# Editing a helical minibinder against a YdhG-like protein

The binder covers a surface of strands and loops on a YdhG-like domain-containing protein from a Chloroflexota bacterium. Tyrosines, histidines and threonines line this patch, with several arginines around it. The 79-residue binder meets it with its first two helices.

Target sequence: MAPTARRRTATTVATYIAALPADQARSLRRLRDTILATAPGGVTEVSYGVPGIRFPNGGRVHFGSRRGGLSLYAGHVSALFAHELTGFTIAGTTIHFTPDHELPIALIKRITRAVLARADERAATAKKRR

Starting binder: MSLKEILEKLMEIAAEYIEEFGPEAKDFEKIFPAGIEMIEDEKIKKKDIENLIKLAKKKAKKSKETLKKLEELEKELNQ

This is the structural model for those sequences.
Amino acid sequence: MAPTARRRTATTVATYIAALPADQARSLRRLRDTILATAPGGVTEVSYGVPGIRFPNGGRVHFGSRRGGLSLYAGHVSALFAHELTGFTIAGTTIHFTPDHELPIALIKRITRAVLARADERAATAKKRR
Amino acid sequence: MSLKEILEKLMEIAAEYIEEFGPEAKDFEKIFPAGIEMIEDEKIKKKDIENLIKLAKKKAKKSKETLKKLEELEKELNQ
């Protein structure tokens, strides 16, 4: 089976990850599991061809494989962690990592909490502008 | 197609290109997060989508298939 084609057509995060090379699969499971443990109620989903986790407050993250490594799409909150990310490549708000150079667990937890906090702020602002 | 549907298709094209070309898709990788932001902020504007498609076309030169998909999407946007 052609891993790239199966990965792009996967309908679940579990199926997407299962099609990856073993080291990438292990690393994305670590990322996913850390995020879910940090933010109870997160639901895995594939959106726009990219796996992710949606949170009850409307926040979300995405992550996936790319040639040469892995990506975490955490949005604008990534800028809050610029000093902690100096050892990683960042393209816009996309954080690149590899199975051999992973984000520390504590950093993943803090990024996750920042995503949730921004979503809470966005929801609160929307109600005030109503 | 609605503006949101066009944006979502652009995001899928970007994700596929990034997955295939990795580091050489660096500037292209800015497109997917920009789309996420527009959807989450509920600020989906035709001009912003048009600008993202033009950026994507400039940066997707490694794939004639991707360029063709982007050109078709641009036509849809301007109908």

All structures and outcomes here are computed, with each effect drawn from a prediction of the interface rather than a measurement. Each round edits the parent sequence, the best binder so far, and is compared with it.

## Acidic side chains along helices 1 and 2

What happens with lysine in place of Glu16 in helix 1 and histidine in place of Glu37 in helix 2?

Result: Computed binding stays about level, and the parent sequence stands. Lys16 gives up a salt bridge to target Arg8, and binder Glu19 loses one to target Arg7. His37 rests against target Gly75 and His76 without the glutamate's hydrogen bond to His76. Together, these losses appear tolerable.

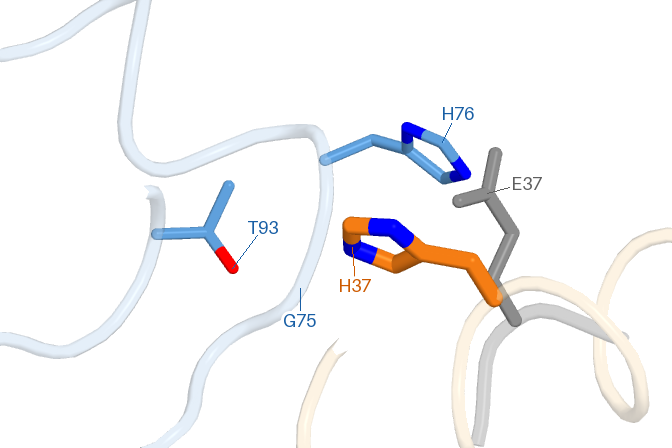
Histidine in place of Glu37 near target Gly75, His76 and Thr93, with the old side chain gray, the new one orange and target residues blue. Only one of the repeated predictions is pictured each time, with dashes for its possible hydrogen bonds; some don't hold up in repeat predictions, and the text doesn't count them.

What does aspartate in place of Glu29, in helix 2, do?

Result: The prediction hardly moves, so the edit is not kept. The shorter acid retains a hydrogen bond to target His96 and gains contact with Ala91 and Thr94, but loses the salt bridge to target Arg66. The gains and the loss may cancel.

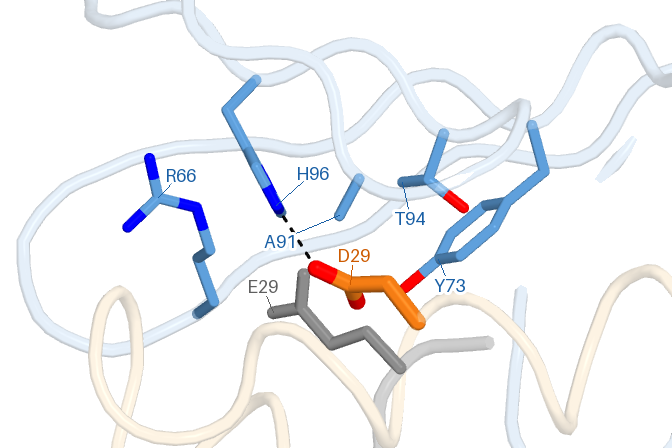
Aspartate in place of Glu29, among target Arg66, Tyr73, Ala91, Thr94 and His96.

How does leucine in place of Glu16 fare?

Result: It comes out even in the prediction and is set aside. Uncharged leucine cannot form the salt bridge and only grazes target Arg8. Taken with the lysine edit, this suggests that the charge pair contributes little.

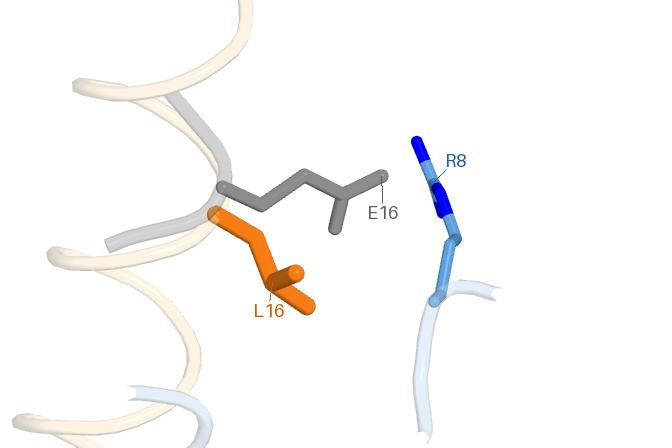
Leucine in place of Glu16, beside target Arg8.

What about valine in place of Glu40, late in helix 2?

Result: Predicted binding is essentially unchanged, and Glu40 stays. Valine forfeits salt bridges to target Arg60 and Arg122, lying against Arg60 and Ala74 instead. The binder shifts, bringing its Ile36 onto target Val50 and Tyr73, which may compensate.

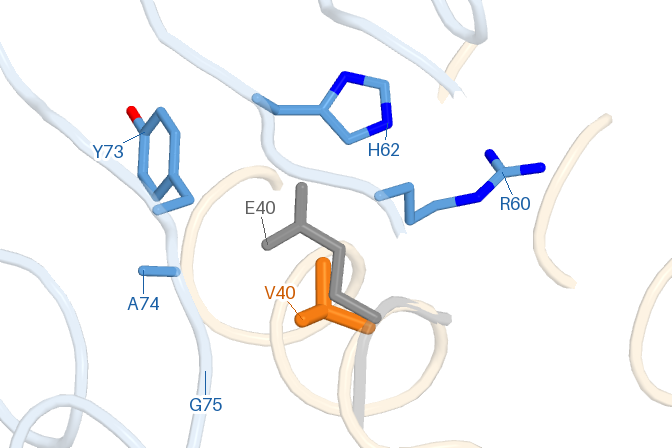
Valine in place of Glu40 near target Arg60, His62, Tyr73 and Ala74, with the old binder laid onto the new pose.

## Helix 2 and the target's threonine loop

What follows from glutamate in place of Pro23, asparagine in place of Pro33 and methionine in place of Ile36, all in helix 2?

Result: The combination is predicted to boost binding and becomes the parent sequence. Asn33 hydrogen-bonds to target Thr93 and Thr94, which proline only brushed. Met36 lies against target His62, whereas isoleucine met Tyr48, and position 23 remains peripheral. An amide suits threonine hydroxyls, and removing a proline may steady the helix, but no single edit can be credited.

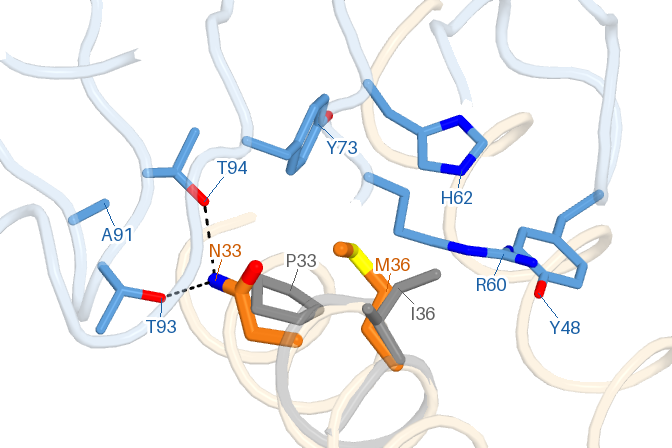
Asparagine in place of Pro33 and methionine in place of Ile36, with target Tyr48, His62, Thr93 and Thr94.

How does the binder respond to alanine in place of Glu29, aspartate in place of Asn33 and, in helix 3, serine in place of Glu50?

Result: Computed binding goes down, and the edits are dropped. Ala29 touches target Ala91 but cannot make the salt bridge to Arg66 or the hydrogen bond to His96. Asp33 bonds to target Thr93 but no longer Thr94, while binder position 50 has no lasting contact either way. The lost polar links are a plausible cause, though their shares are unknown.

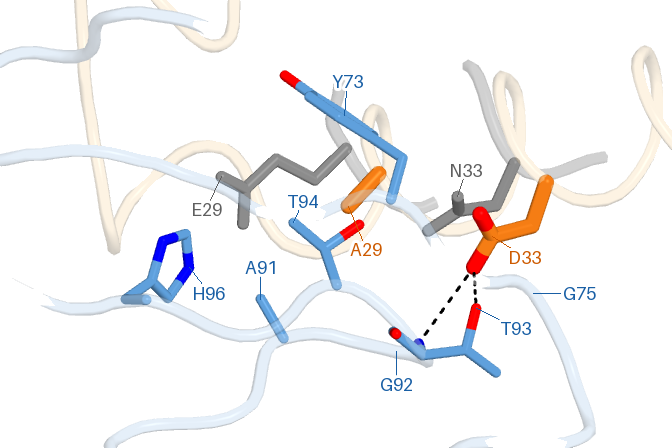
Aspartate in place of Asn33 and alanine in place of Glu29, with target Ala91, Thr93, Thr94 and His96.

## Helix 1 and target Arg67

What is the effect of alanine in place of Glu20, at the end of helix 1?

Result: Modelled binding holds steady, and the parent sequence is retained. This position hydrogen-bonds to target Arg67 through its backbone, which alanine supplies equally well.

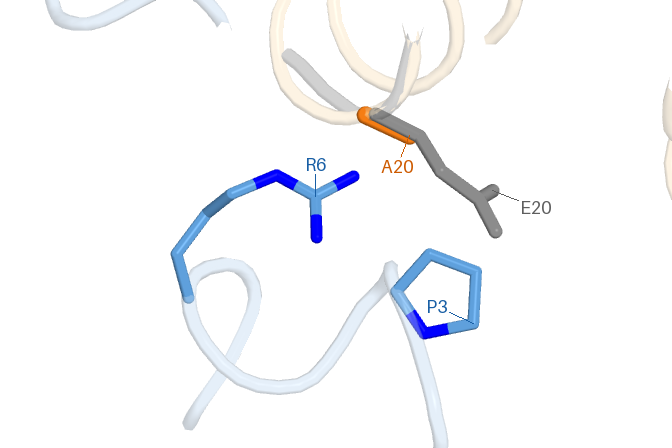
Alanine in place of Glu20, near target Pro3 and Arg6.

And lysine in place of Glu20?

Result: The prediction is again about the same, so Glu20 remains. The backbone bond to target Arg67 survives the charge reversal, although binder Glu19 loses its hydrogen bond to target Tyr16. Charge at position 20 seems to matter little.

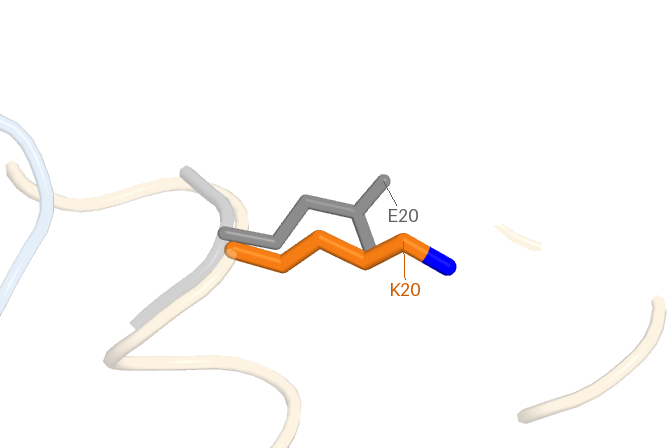
Lysine in place of Glu20, with no target residue close enough to draw.

What comes of leucine in place of Glu12 and arginine in place of Glu19, both in helix 1?

Result: The pair comes out ahead in the prediction and is carried forward. Leu12 sits against target Tyr48 as glutamate did, offering the ring a more hydrophobic partner. Arg19 exchanges a salt bridge to target Arg7 and a hydrogen bond to Tyr16 for packing against Tyr16, keeping the backbone bond to Arg67. Better contact with either tyrosine could explain the gain.

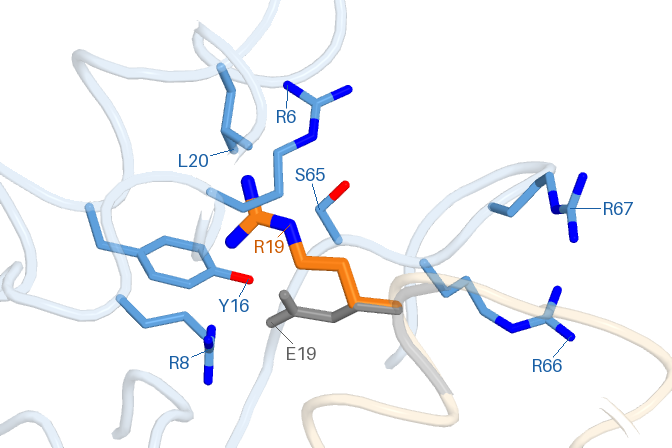
Arginine in place of Glu19, with target Arg8, Tyr16, Arg66 and Arg67.

## Along helix 2

What does threonine in place of Lys26, early in helix 2, do?

Result: It is predicted to diminish binding, so lysine stays. Threonine sits more closely against target Ala91, and binder Glu29 and Phe32 gain contacts, so the contacts do not explain the decline. Threonine's weaker preference for helices is one possibility.

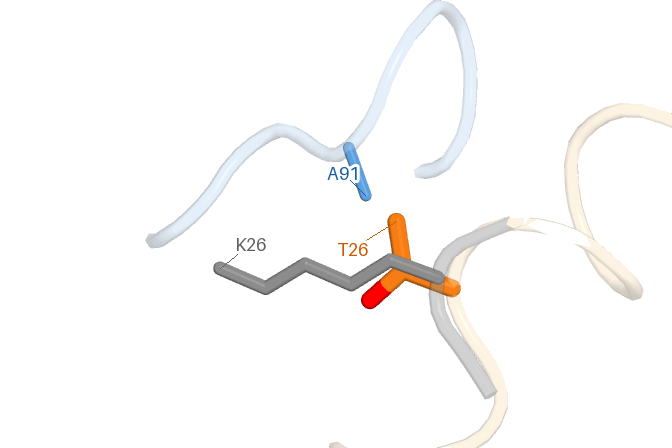
Threonine in place of Lys26, beside target Ala91.

How does aspartate in place of Glu29 fare in the present parent sequence?

Result: Computed binding goes up sharply, and this becomes the parent sequence. Asp29 gives up target His96 but keeps the salt bridge to Arg66, nestles against Ala91 and Thr94, and hydrogen-bonds to Thr94. Binder Asn33 engages target Thr93 more fully, and binder Ile18 meets target Arg66.

The same edit is neutral in the starting binder, where it loses the salt bridge. The intervening edits apparently let the shorter acid reach both target loops, a reminder that an edit's value depends on its surroundings.

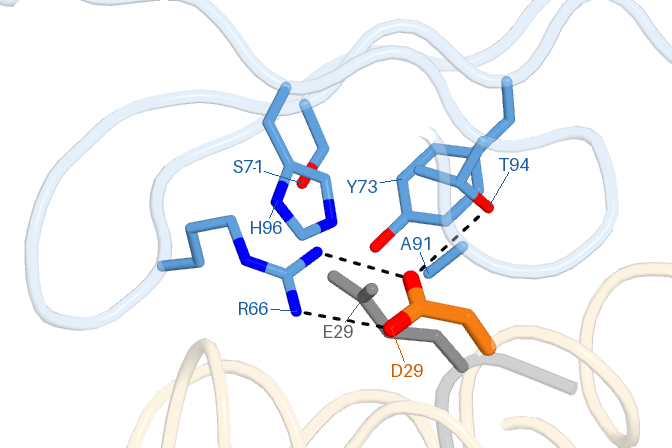
Aspartate in place of Glu29, with target Arg66, Ala91, Thr94 and His96.

What happens with asparagine in place of Asp41, ending helix 2, and glutamate in place of Asp48 in helix 3?

Result: There is little predicted difference, and neither edit is kept. Neutral Asn41 loses the salt bridge to target Arg122, and binder Glu37 loses its hydrogen bond to target His76. Binder position 48 makes no lasting contact. These polar links seem dispensable here.

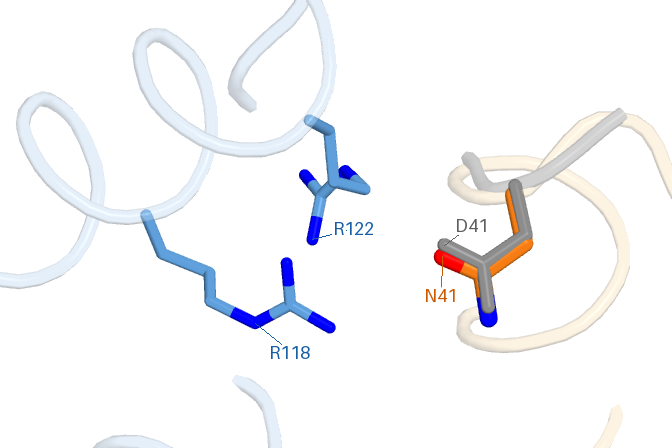
Asparagine in place of Asp41, near target Arg118 and Arg122.

## Both helices and the loop beyond

What follows from phenylalanine in place of Ala15 and aspartate in place of Arg19 in helix 1, with valine in place of Asp29?

Result: The design falls far behind in the prediction and is discarded. It has no reliably modelled position on the target, so new contacts cannot be read. Phenylalanine may crowd the spot where alanine skims target Tyr48 and Val50. Asp19 removes the arginine lying on target Tyr16, and valine cannot form a salt bridge with target Arg66. Any of these could contribute.

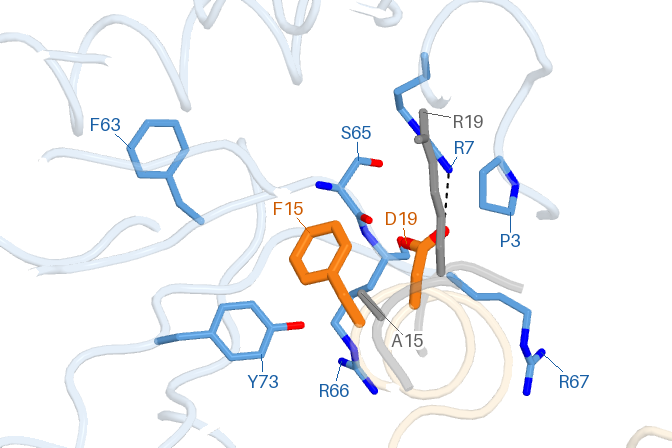
Aspartate in place of Arg19 and phenylalanine in place of Ala15, with target Arg7, Phe63, Arg66, Arg67 and Tyr73.

What about glutamine in place of Lys43, in the loop after helix 2?

Result: Predicted binding stays much the same, and the edit is left out. Neither side chain has a lasting contact with the target, which fits that outcome.

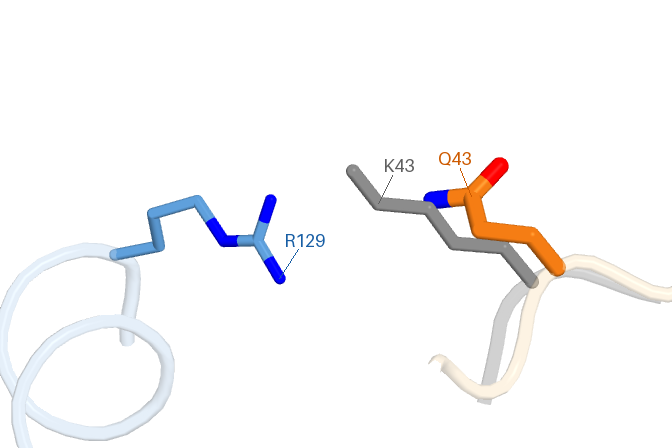
Glutamine in place of Lys43, near target Arg129.

How do isoleucine in place of Glu16 and proline in place of Asp29 fare?

Result: Computed binding goes down steeply, and the parent sequence stands. Pro29 still touches target Ala91 and Thr94 but loses the salt bridge to Arg66 and the hydrogen bond to Thr94. Binder Gly22, Lys26 and Lys30 also lose contacts. Position 16 is off the interface and tolerates earlier edits, so proline, which can also distort a helix, is the likelier cause.

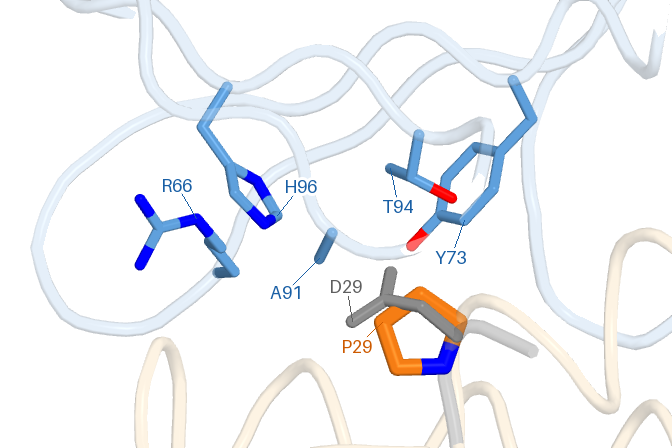
Proline in place of Asp29, with target Arg66, Ala91, Thr94 and His96.

What do alanine in place of Met11, valine in place of Ile18 and leucine in place of Glu20 do in helix 1?

Result: Together they are predicted to diminish binding greatly and are not kept. The binder shifts, and both Ala11 and Phe32 lose target Tyr48. Val18 still meets target Arg66, but Leu20 lacks the backbone bond to Arg67, and binder Asp29 loses its bond to target Thr94. Thinner packing around Tyr48 may unseat the binder, although the edits cannot be separated.

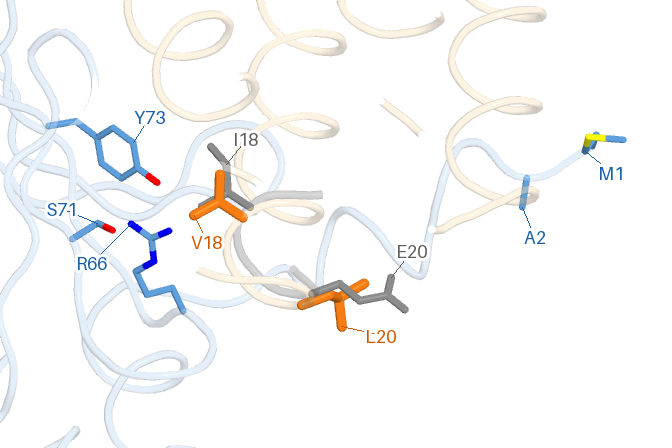
Valine in place of Ile18 and leucine in place of Glu20, with target Arg66, Ser71 and Tyr73.

## What this target wants from a binder

The best design carries Leu12, Arg19, Glu23, Asp29, Asn33 and Met36. It comes out far ahead of the start in the prediction, with a confidently modelled interface.

Final binder: MSLKEILEKLMLIAAEYIREFGEEAKDFDKIFNAGMEMIEDEKIKKKDIENLIKLAKKKAKKSKETLKKLEELEKELNQ

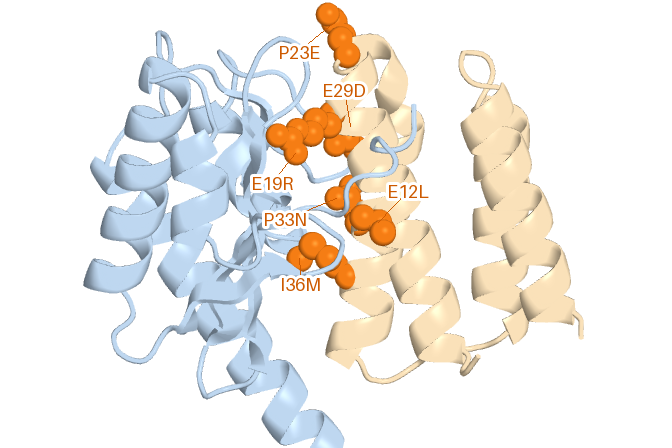
The whole final complex, with the target pale blue, the binder pale orange and side chains that differ from the start as orange spheres.

The predictions favor a short acid at binder position 29, linking target Arg66 and Thr94, accompanied by asparagine at 33 for target Thr93 and Thr94. They also favor sizeable hydrophobic side chains around target Tyr48, supplied by binder Met11, Leu12, Phe32 and Ile39. Binder Met36 against target His62 and Arg19 against target Tyr16 belong to favorable combinations, though neither is tested alone. Backbone bonds from binder positions 19, 20 and 22 hold the target's Arg66 and Arg67 loop.

Binder positions 16, 37, 40, 41 and 43 tolerate the edits tried, so individual salt bridges to the outlying arginines appear optional. The predictions disfavor threonine at 26 and, with less certainty because the edits come in groups, nonpolar residues at 29, bulk at 15 and smaller side chains at 11 and 18.